A nanobody against Legionella Loa_00569

The starting design is a 117-residue nanobody that sits against a helix near the C-terminus of the Legionella UPF0235 protein Loa_00569, with CDR3 reaching across to the target's N-terminal segment. Every structure and binding outcome here is computed, and none has been measured.

Target: MNKPPWLKVYPHYVTLQIKVKPGSKENQISIESSGQQLLLSLQAAACEGKANKMLIKYLAKRLRVQQKDILIQIGKESRNKVIRILTEDRNQEQIVEWLMTNIAIK

Starting design: QLQLVESGGGLVQAGGSMRLSCAASGSISNKAFGWHRQAPGKQRELVAAIYGDDTDYDDSVKGRFTISRDNTKNTVYLQMNSLKVEDTAVYYCARAVLSGYEAYWYWGQGTQVTVSS

Modelled complex:
């Protein structure tokens, strides 16, 4: 049974463990080589406000959630972040299944 | 309760085609499914996934493999074209499960695919 260590599920939100790689040629999400966290490559420069804004916008699009529901819980000024995605009871399963199908593949 | 039964594997010549089926014991509507494979001496890897109209593929199979489903038959398919020797593996159907607050893949028993040169 494979549990994704980069995903935690709670009653009204999920968290993602993400390592950010700024200054990349394209925005891309994958599983970091150790399998313990996600690797998020972003086109934005390492400038802290730009990368964080692009992260939220990218994840909102990929996960089909609103930007207001994505929070940087830990590591706002760090490349290693914990991202909180607010969920409602009935859409949480859909978000989790979507994450597992769209991120588990390289 | 939950059962996933794979079929359609076997021996095929390189360049050939094969279709795998995964029969689920219950409705597959609004559920995420994946095809995983495990080659000898390697770890199991996810090669294709489907959720609703969204599909995704590992780079090694893009353009050659197609995941699909038939909700009326509760069956998920993997169409494999232009098969290569490196595609030789046991192929597992898997469903993403959220049980309480635990997220994981639930596996079928697997079907062997052998591609000969």

Residues belong to the binder unless marked as the target's. In CDR1, K31 forms a salt bridge with target E93, and the A32 backbone hydrogen-bonds to target E97. CDR2 lies over target W98, T101 and I105. In CDR3, A96, L98 and W105 rest on the helix, while Y101, E102 and Y104 meet the N-terminal segment. Each mutant is made from and compared with the incumbent, the best design so far.

The first mutant is D54E/A103Y. D54 in CDR2 forms a salt bridge with target R64, and A103 in CDR3 grazes target K3, P4, L7, V96 and M100. Predicted affinity falls. No reliable pose emerges, but a tyrosine may be too large for the space between the target's helix and N-terminal segment.

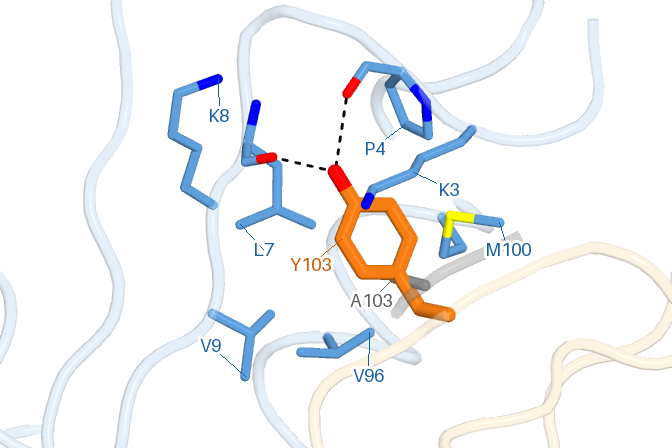
A103Y near target P4, L7, V96 and M100, with the old side chain gray, the new one orange and target residues blue. Throughout, dashed lines are the polar contacts of just the one model drawn; the text goes by what most predictions agree on, which may be fewer bonds.

D54E/Y104L pairs the same lengthening of the acid opposite target R64 with a replacement of Y104, which lies against target K3. Predicted affinity is about the same, and the starting design stays. E54 keeps the salt bridge and L104 still meets target K3, so both old roles seem covered, although A32 loses its hydrogen bond.

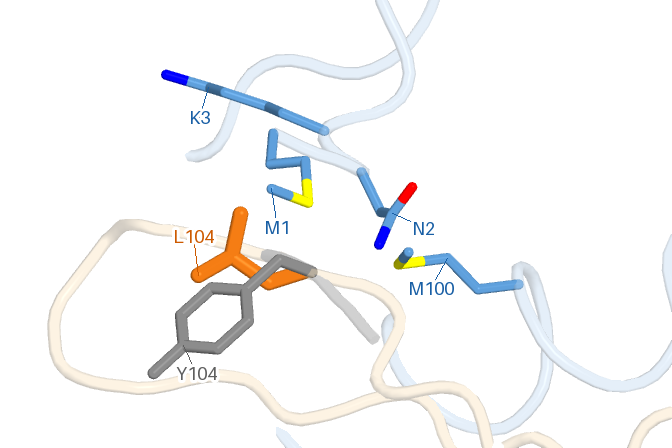
Y104L beside target M1, N2, K3 and M100.

In A49T/E102W, the residues replaced are a CDR2 alanine resting on target T101 and a CDR3 glutamate paired with target K3. The change is computed to be highly unfavorable. The complex cannot be placed with confidence; crowding at the helix and loss of the charge pair are both plausible causes.

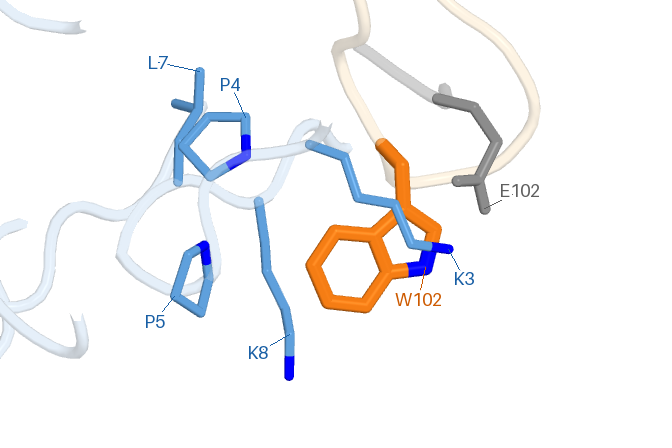
E102W with target K3, P4, P5, L7 and K8.

D54E/Y101G alters the partner of target R64 and removes the ring that covers target V9, Y10 and P11. Predicted affinity falls, and no dependable pose remains. Since E54 is tolerated alongside L104, the missing ring is the likelier cause.

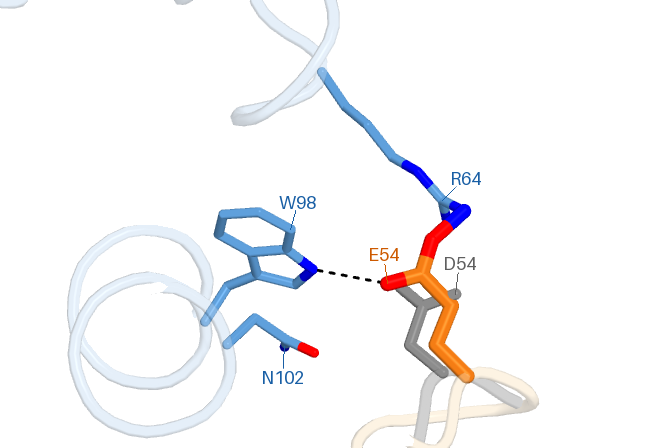
D54E near target R64, W98 and N102.

F33M/D58K changes two residues at the margin of contact: F33 in CDR1 brushes target T101, and D58 in CDR2 brushes target I105 and K106. Predicted affinity rises sharply, and this mutant becomes the incumbent. K58 and its neighbor D59 now lie against target K106, Y51 gains target E97, and Y104 gains target N2. M33 makes no lasting contact. The long lysine may reach the target's tail better, and methionine may let nearby loops settle, but their shares cannot be separated.

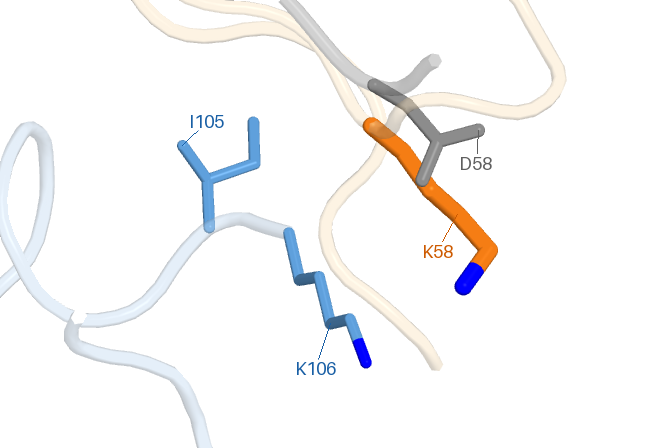
D58K beside target I105 and K106.

K58E/W105M reverses the charge next to target K106 and replaces the tryptophan that covers target M100 and T101 while its backbone bonds to target N2. The pair is computed to be strongly unfavorable. The binder shifts, E58 has no stable contact, and M105 keeps only target M100. The broad indole may be needed to hold CDR3 in register.

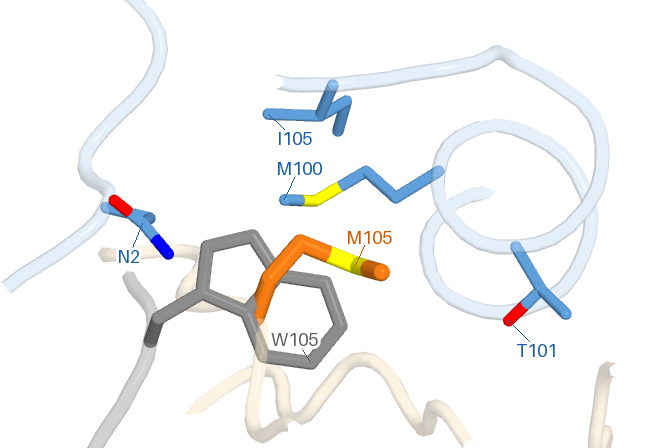
W105M among target N2, M100, T101 and I105.

K58D/W105Q puts a short acid beside target K106 and a polar amide where tryptophan meets target N2, M100 and T101. Predicted affinity falls steeply. There is no trustworthy pose to inspect, though glutamine is presumably a poor cover for the target's methionine.

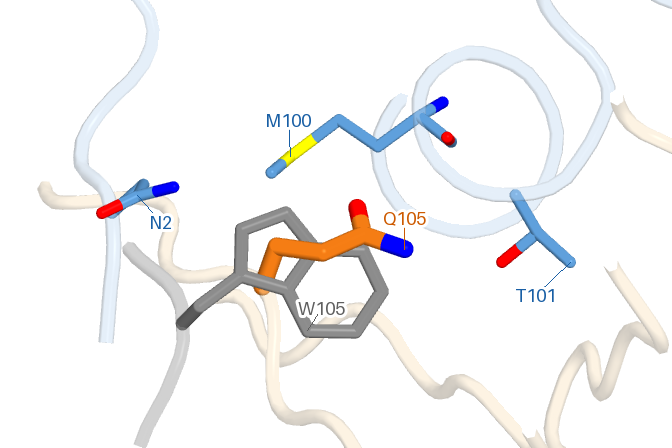
W105Q with target N2, M100 and T101.

Y101D/W105Y replaces two CDR3 aromatics, one over target V9, Y10 and P11, the other over target M100 and T101. The result is a large fall in predicted affinity. D101 scarcely reaches target V9, whereas Y105 keeps the backbone pairing with target N2 and adds a hydrogen bond to the backbone of target M100. Lost packing at position 101 is the most visible damage, but either replacement could contribute.

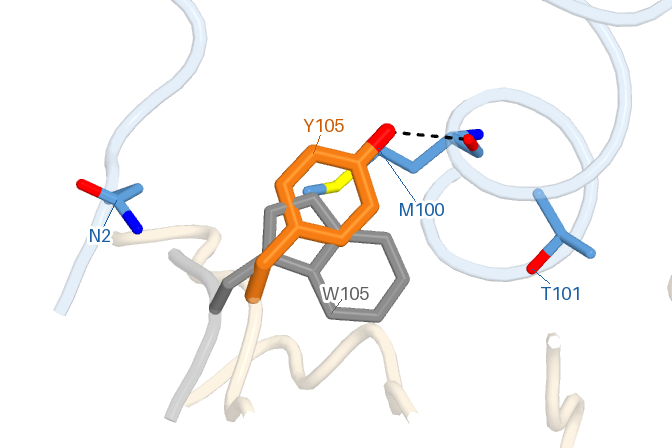
W105Y with target N2, M100 and T101.

A103V/Y104V places valines at the alanine that skims target L7, V96 and M100 and at the tyrosine lying on target N2 and K3. This is computed to be very unfavorable, with no well-defined complex. Adjacent branched side chains may distort the loop or crowd the space around position 103.

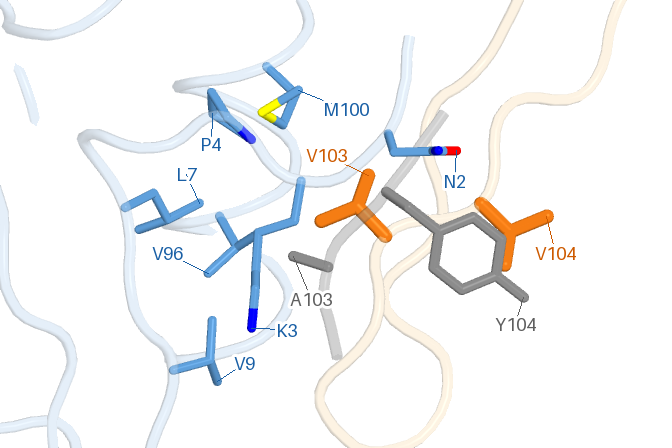
A103V/Y104V amid target N2, K3, L7, V96 and M100.

Y51M/D56N lies within CDR2, where Y51 rests on target E97 and W98, and D56 on target I105. Predicted affinity rises, and both replacements pass into the incumbent. M51 keeps the tyrosine's partners and adds target Q94. N56 keeps target I105 and hydrogen-bonds to the backbone of target T101. An amide can donate to a backbone carbonyl where aspartate cannot, which plausibly helps, though neither replacement is tested alone.

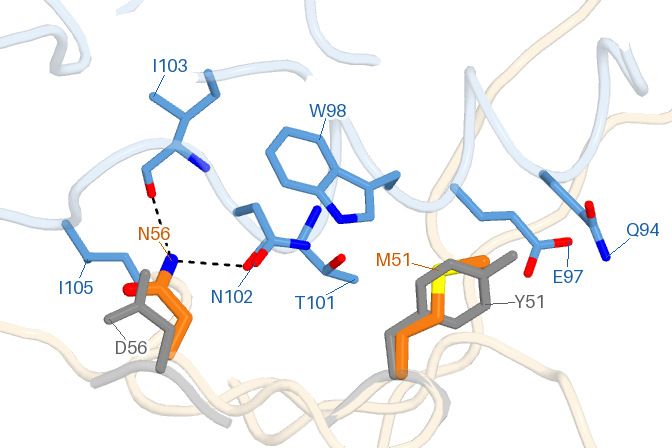
Y51M/D56N along target Q94, E97, W98, T101 and I105.

Next comes K58D/Y101G. K58 by now touches target I105 and bonds to the backbone of target K106, while Y101 still covers target V9, Y10 and P11. Predicted affinity falls. Both new residues make only glancing contact, suggesting a looser hold at both ends of the interface.

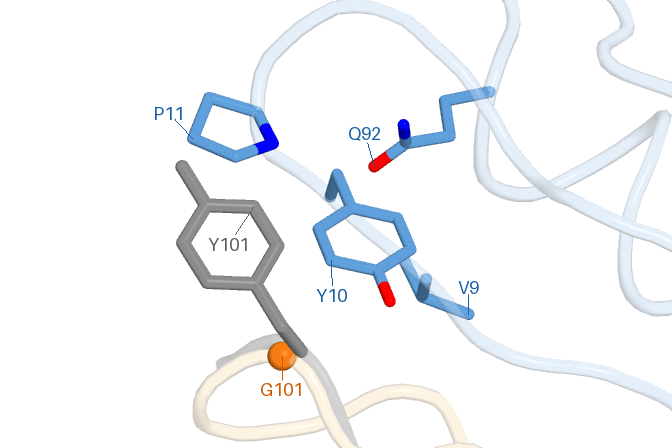
Y101G opposite target V9, Y10, P11 and Q92.

A96V/W105F enlarges the alanine against target E97 and M100 and shrinks the ring on target M100 and T101. The exchange is computed to be unfavorable. V96 keeps its partners, but F105 misses target T101, N56 loses its hydrogen bond, and L98 leaves target V96. Added bulk at one position apparently does not make up for less at the other.

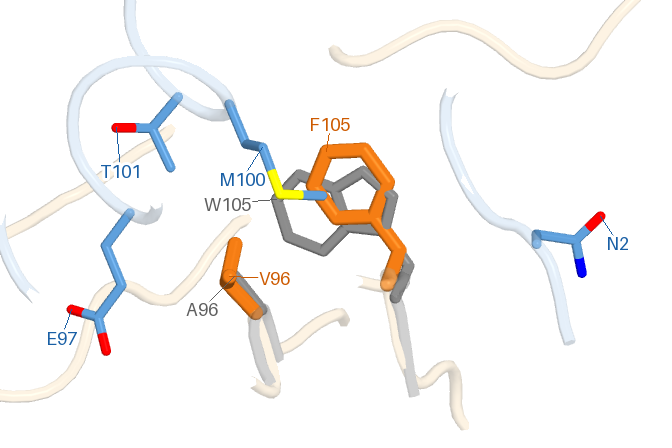
A96V/W105F against target N2, E97, M100 and T101.

Y104F/W105R takes the hydroxyl off the ring beside target N2 and K3 and puts a charge where tryptophan covers target M100 and T101. Predicted affinity falls a long way. In a shifted pose, F104 moves to target M1, and R105 reaches target M100 and I105 but loses the backbone bonds to target N2. A flexible arginine seems unable to seat the loop as tryptophan does.

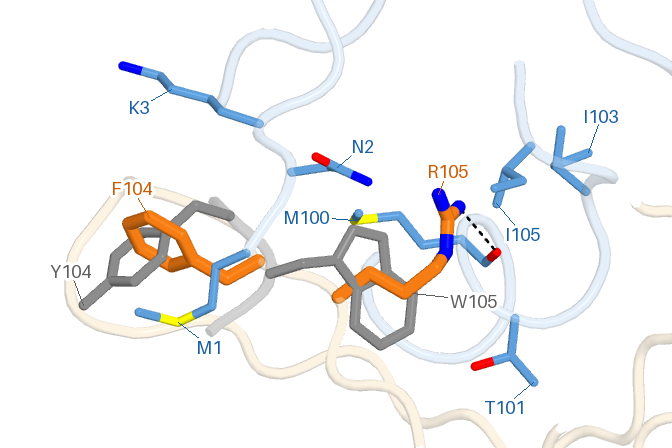
Y104F/W105R near target M1, N2, K3, M100 and I105.

A32G/M51Y removes a methyl group touching target E97 and restores tyrosine where methionine meets target Q94, E97 and W98. The combination is computed to be favorable and becomes the incumbent. G32 keeps the backbone hydrogen bond to target E97, and Y51 covers target E97, W98 and T101, although D54 loses its salt bridge. Glycine may let the helix settle closer to the ring. The result also hints that the earlier gain does not depend on M51.

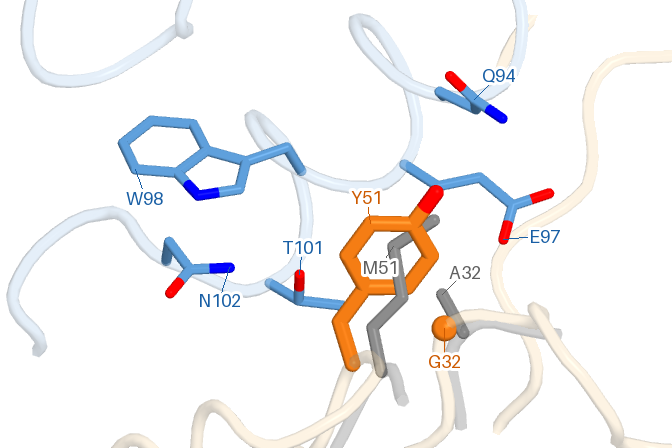
A32G/M51Y facing target Q94, E97, W98 and T101.

Y101F/W105T trims the tyrosine on target V9, Y10 and P11 and puts a small polar residue in place of the tryptophan on target M100. A steep fall in predicted affinity follows. F101 retains the tyrosine's contacts, while T105 keeps the backbone pairing with target N2 but loses target M100. This points to the tryptophan side chain as important, beyond what its backbone provides.

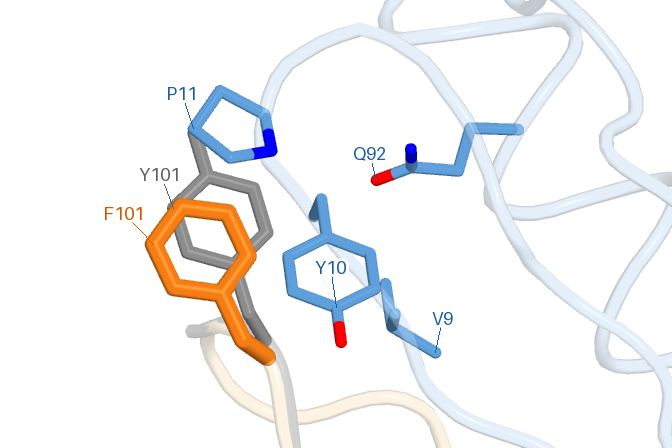
Y101F over target V9, Y10, P11 and Q92.

Y51T/A96Y removes the ring on target E97, W98 and T101 and adds one at the alanine facing target E97 and M100. It is computed to be strongly unfavorable. T51 holds only target E97; Y96 gains target V96, but K31 loses its salt bridge to target E93. The likely costs are an uncovered target W98 and too much bulk against the helix.

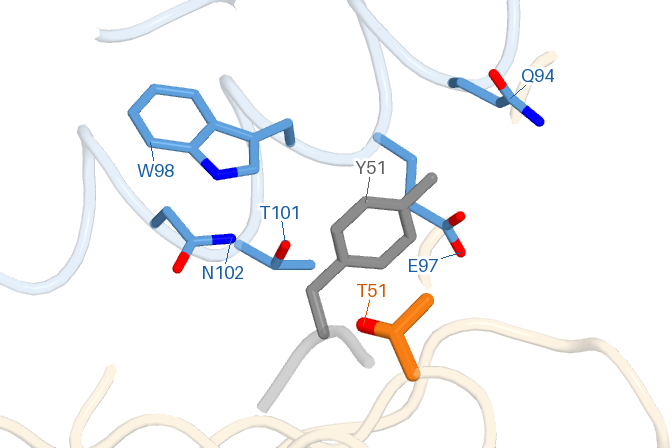
Y51T facing target Q94, E97, W98 and T101.

K58D/Y101G is now made in the current incumbent, where K58 again holds target I105 and K106, and Y101 covers target V9, Y10 and P11. Predicted affinity falls sharply, further than it does for the same pair earlier. Both positions almost lose touch, and the bonds from N56 to the backbone of target I103 and from D59 to that of target I105 also go. This incumbent may have more to lose along the tail.

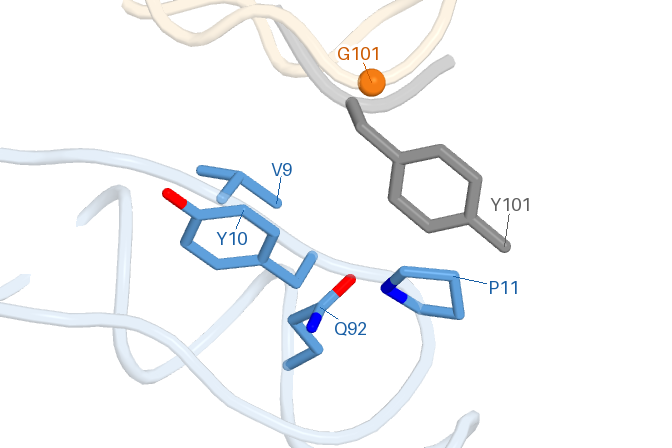
Y101G near target V9, Y10, P11 and Q92.

A103T/Y104Q brings polar side chains to the alanine just within reach of target V96 and M100 and the tyrosine on target N2 and K3. The computed effect is highly unfavorable. T103 presses on target V96 and M100, Q104 makes little contact, and W105 loses its backbone pairing with target N2. Extra bulk at position 103 may lever the loop away, compounded by the loss of the ring.

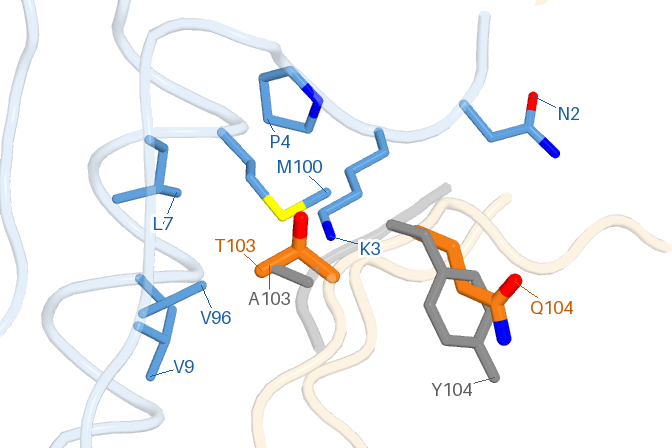
A103T/Y104Q amid target N2, K3, L7, V96 and M100.

E102W/W105Y replaces the glutamate paired with target K3 and the tryptophan that meets target N2 and M100. Predicted affinity falls markedly. W102 finds no steady partner. Y105 adds target P4 and a bond to the backbone of target M100, but N56 loses its bonds to target T101 and I103. The new contacts apparently cannot repay those losses and the missing salt bridge.

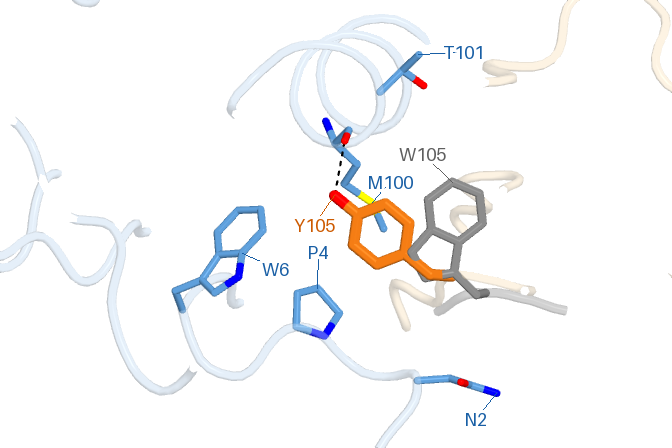
W105Y among target N2, P4, W6, M100 and T101.

The best design overall is the incumbent produced by A32G/M51Y. It differs from the start by A32G/F33M/D56N/D58K, with a confidently modelled interface and much higher predicted affinity.

Final design: QLQLVESGGGLVQAGGSMRLSCAASGSISNKGMGWHRQAPGKQRELVAAIYGDDTNYKDSVKGRFTISRDNTKNTVYLQMNSLKVEDTAVYYCARAVLSGYEAYWYWGQGTQVTVSS

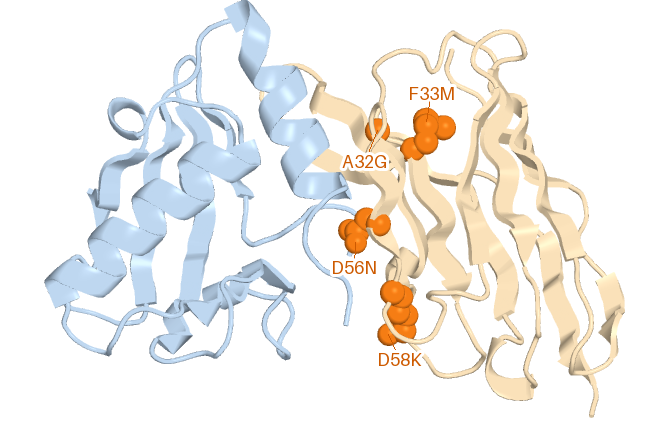
The whole final complex, with the target pale blue, the binder pale orange and side chains that differ from the start as orange spheres.

The predictions favor a binder that covers the target's helix while holding both ends of its chain. On the helix, that means K31 against target E93, a small residue at position 32 whose backbone bonds to target E97, tyrosine or methionine at 51 over target W98, L98 against target V96, and tryptophan at 105 over target M100. Every mutant that replaces W105 lowers predicted affinity, though each also carries a second replacement.

At the target's N-terminal segment, the favored features are an aromatic ring at binder position 101, an acid at 102 for target K3, and a sizeable, largely nonpolar side chain at 104, where tyrosine is retained and leucine appears tolerated. At its C-terminal tail, they favor the hydrogen-bond donors N56 and K58 facing the exposed backbone, with D59 pairing backbone to backbone. M33 accompanies K58 without a steady contact of its own, and the salt bridge from D54 to target R64 appears dispensable.

Because the replacements all come in pairs, the cautions are inferences. The predictions argue against enlarging the alanines at positions 49, 96 and 103, returning an acid to 58, removing the ring at 101 or the charge at 102, and giving up the tryptophan at 105, even for another aromatic.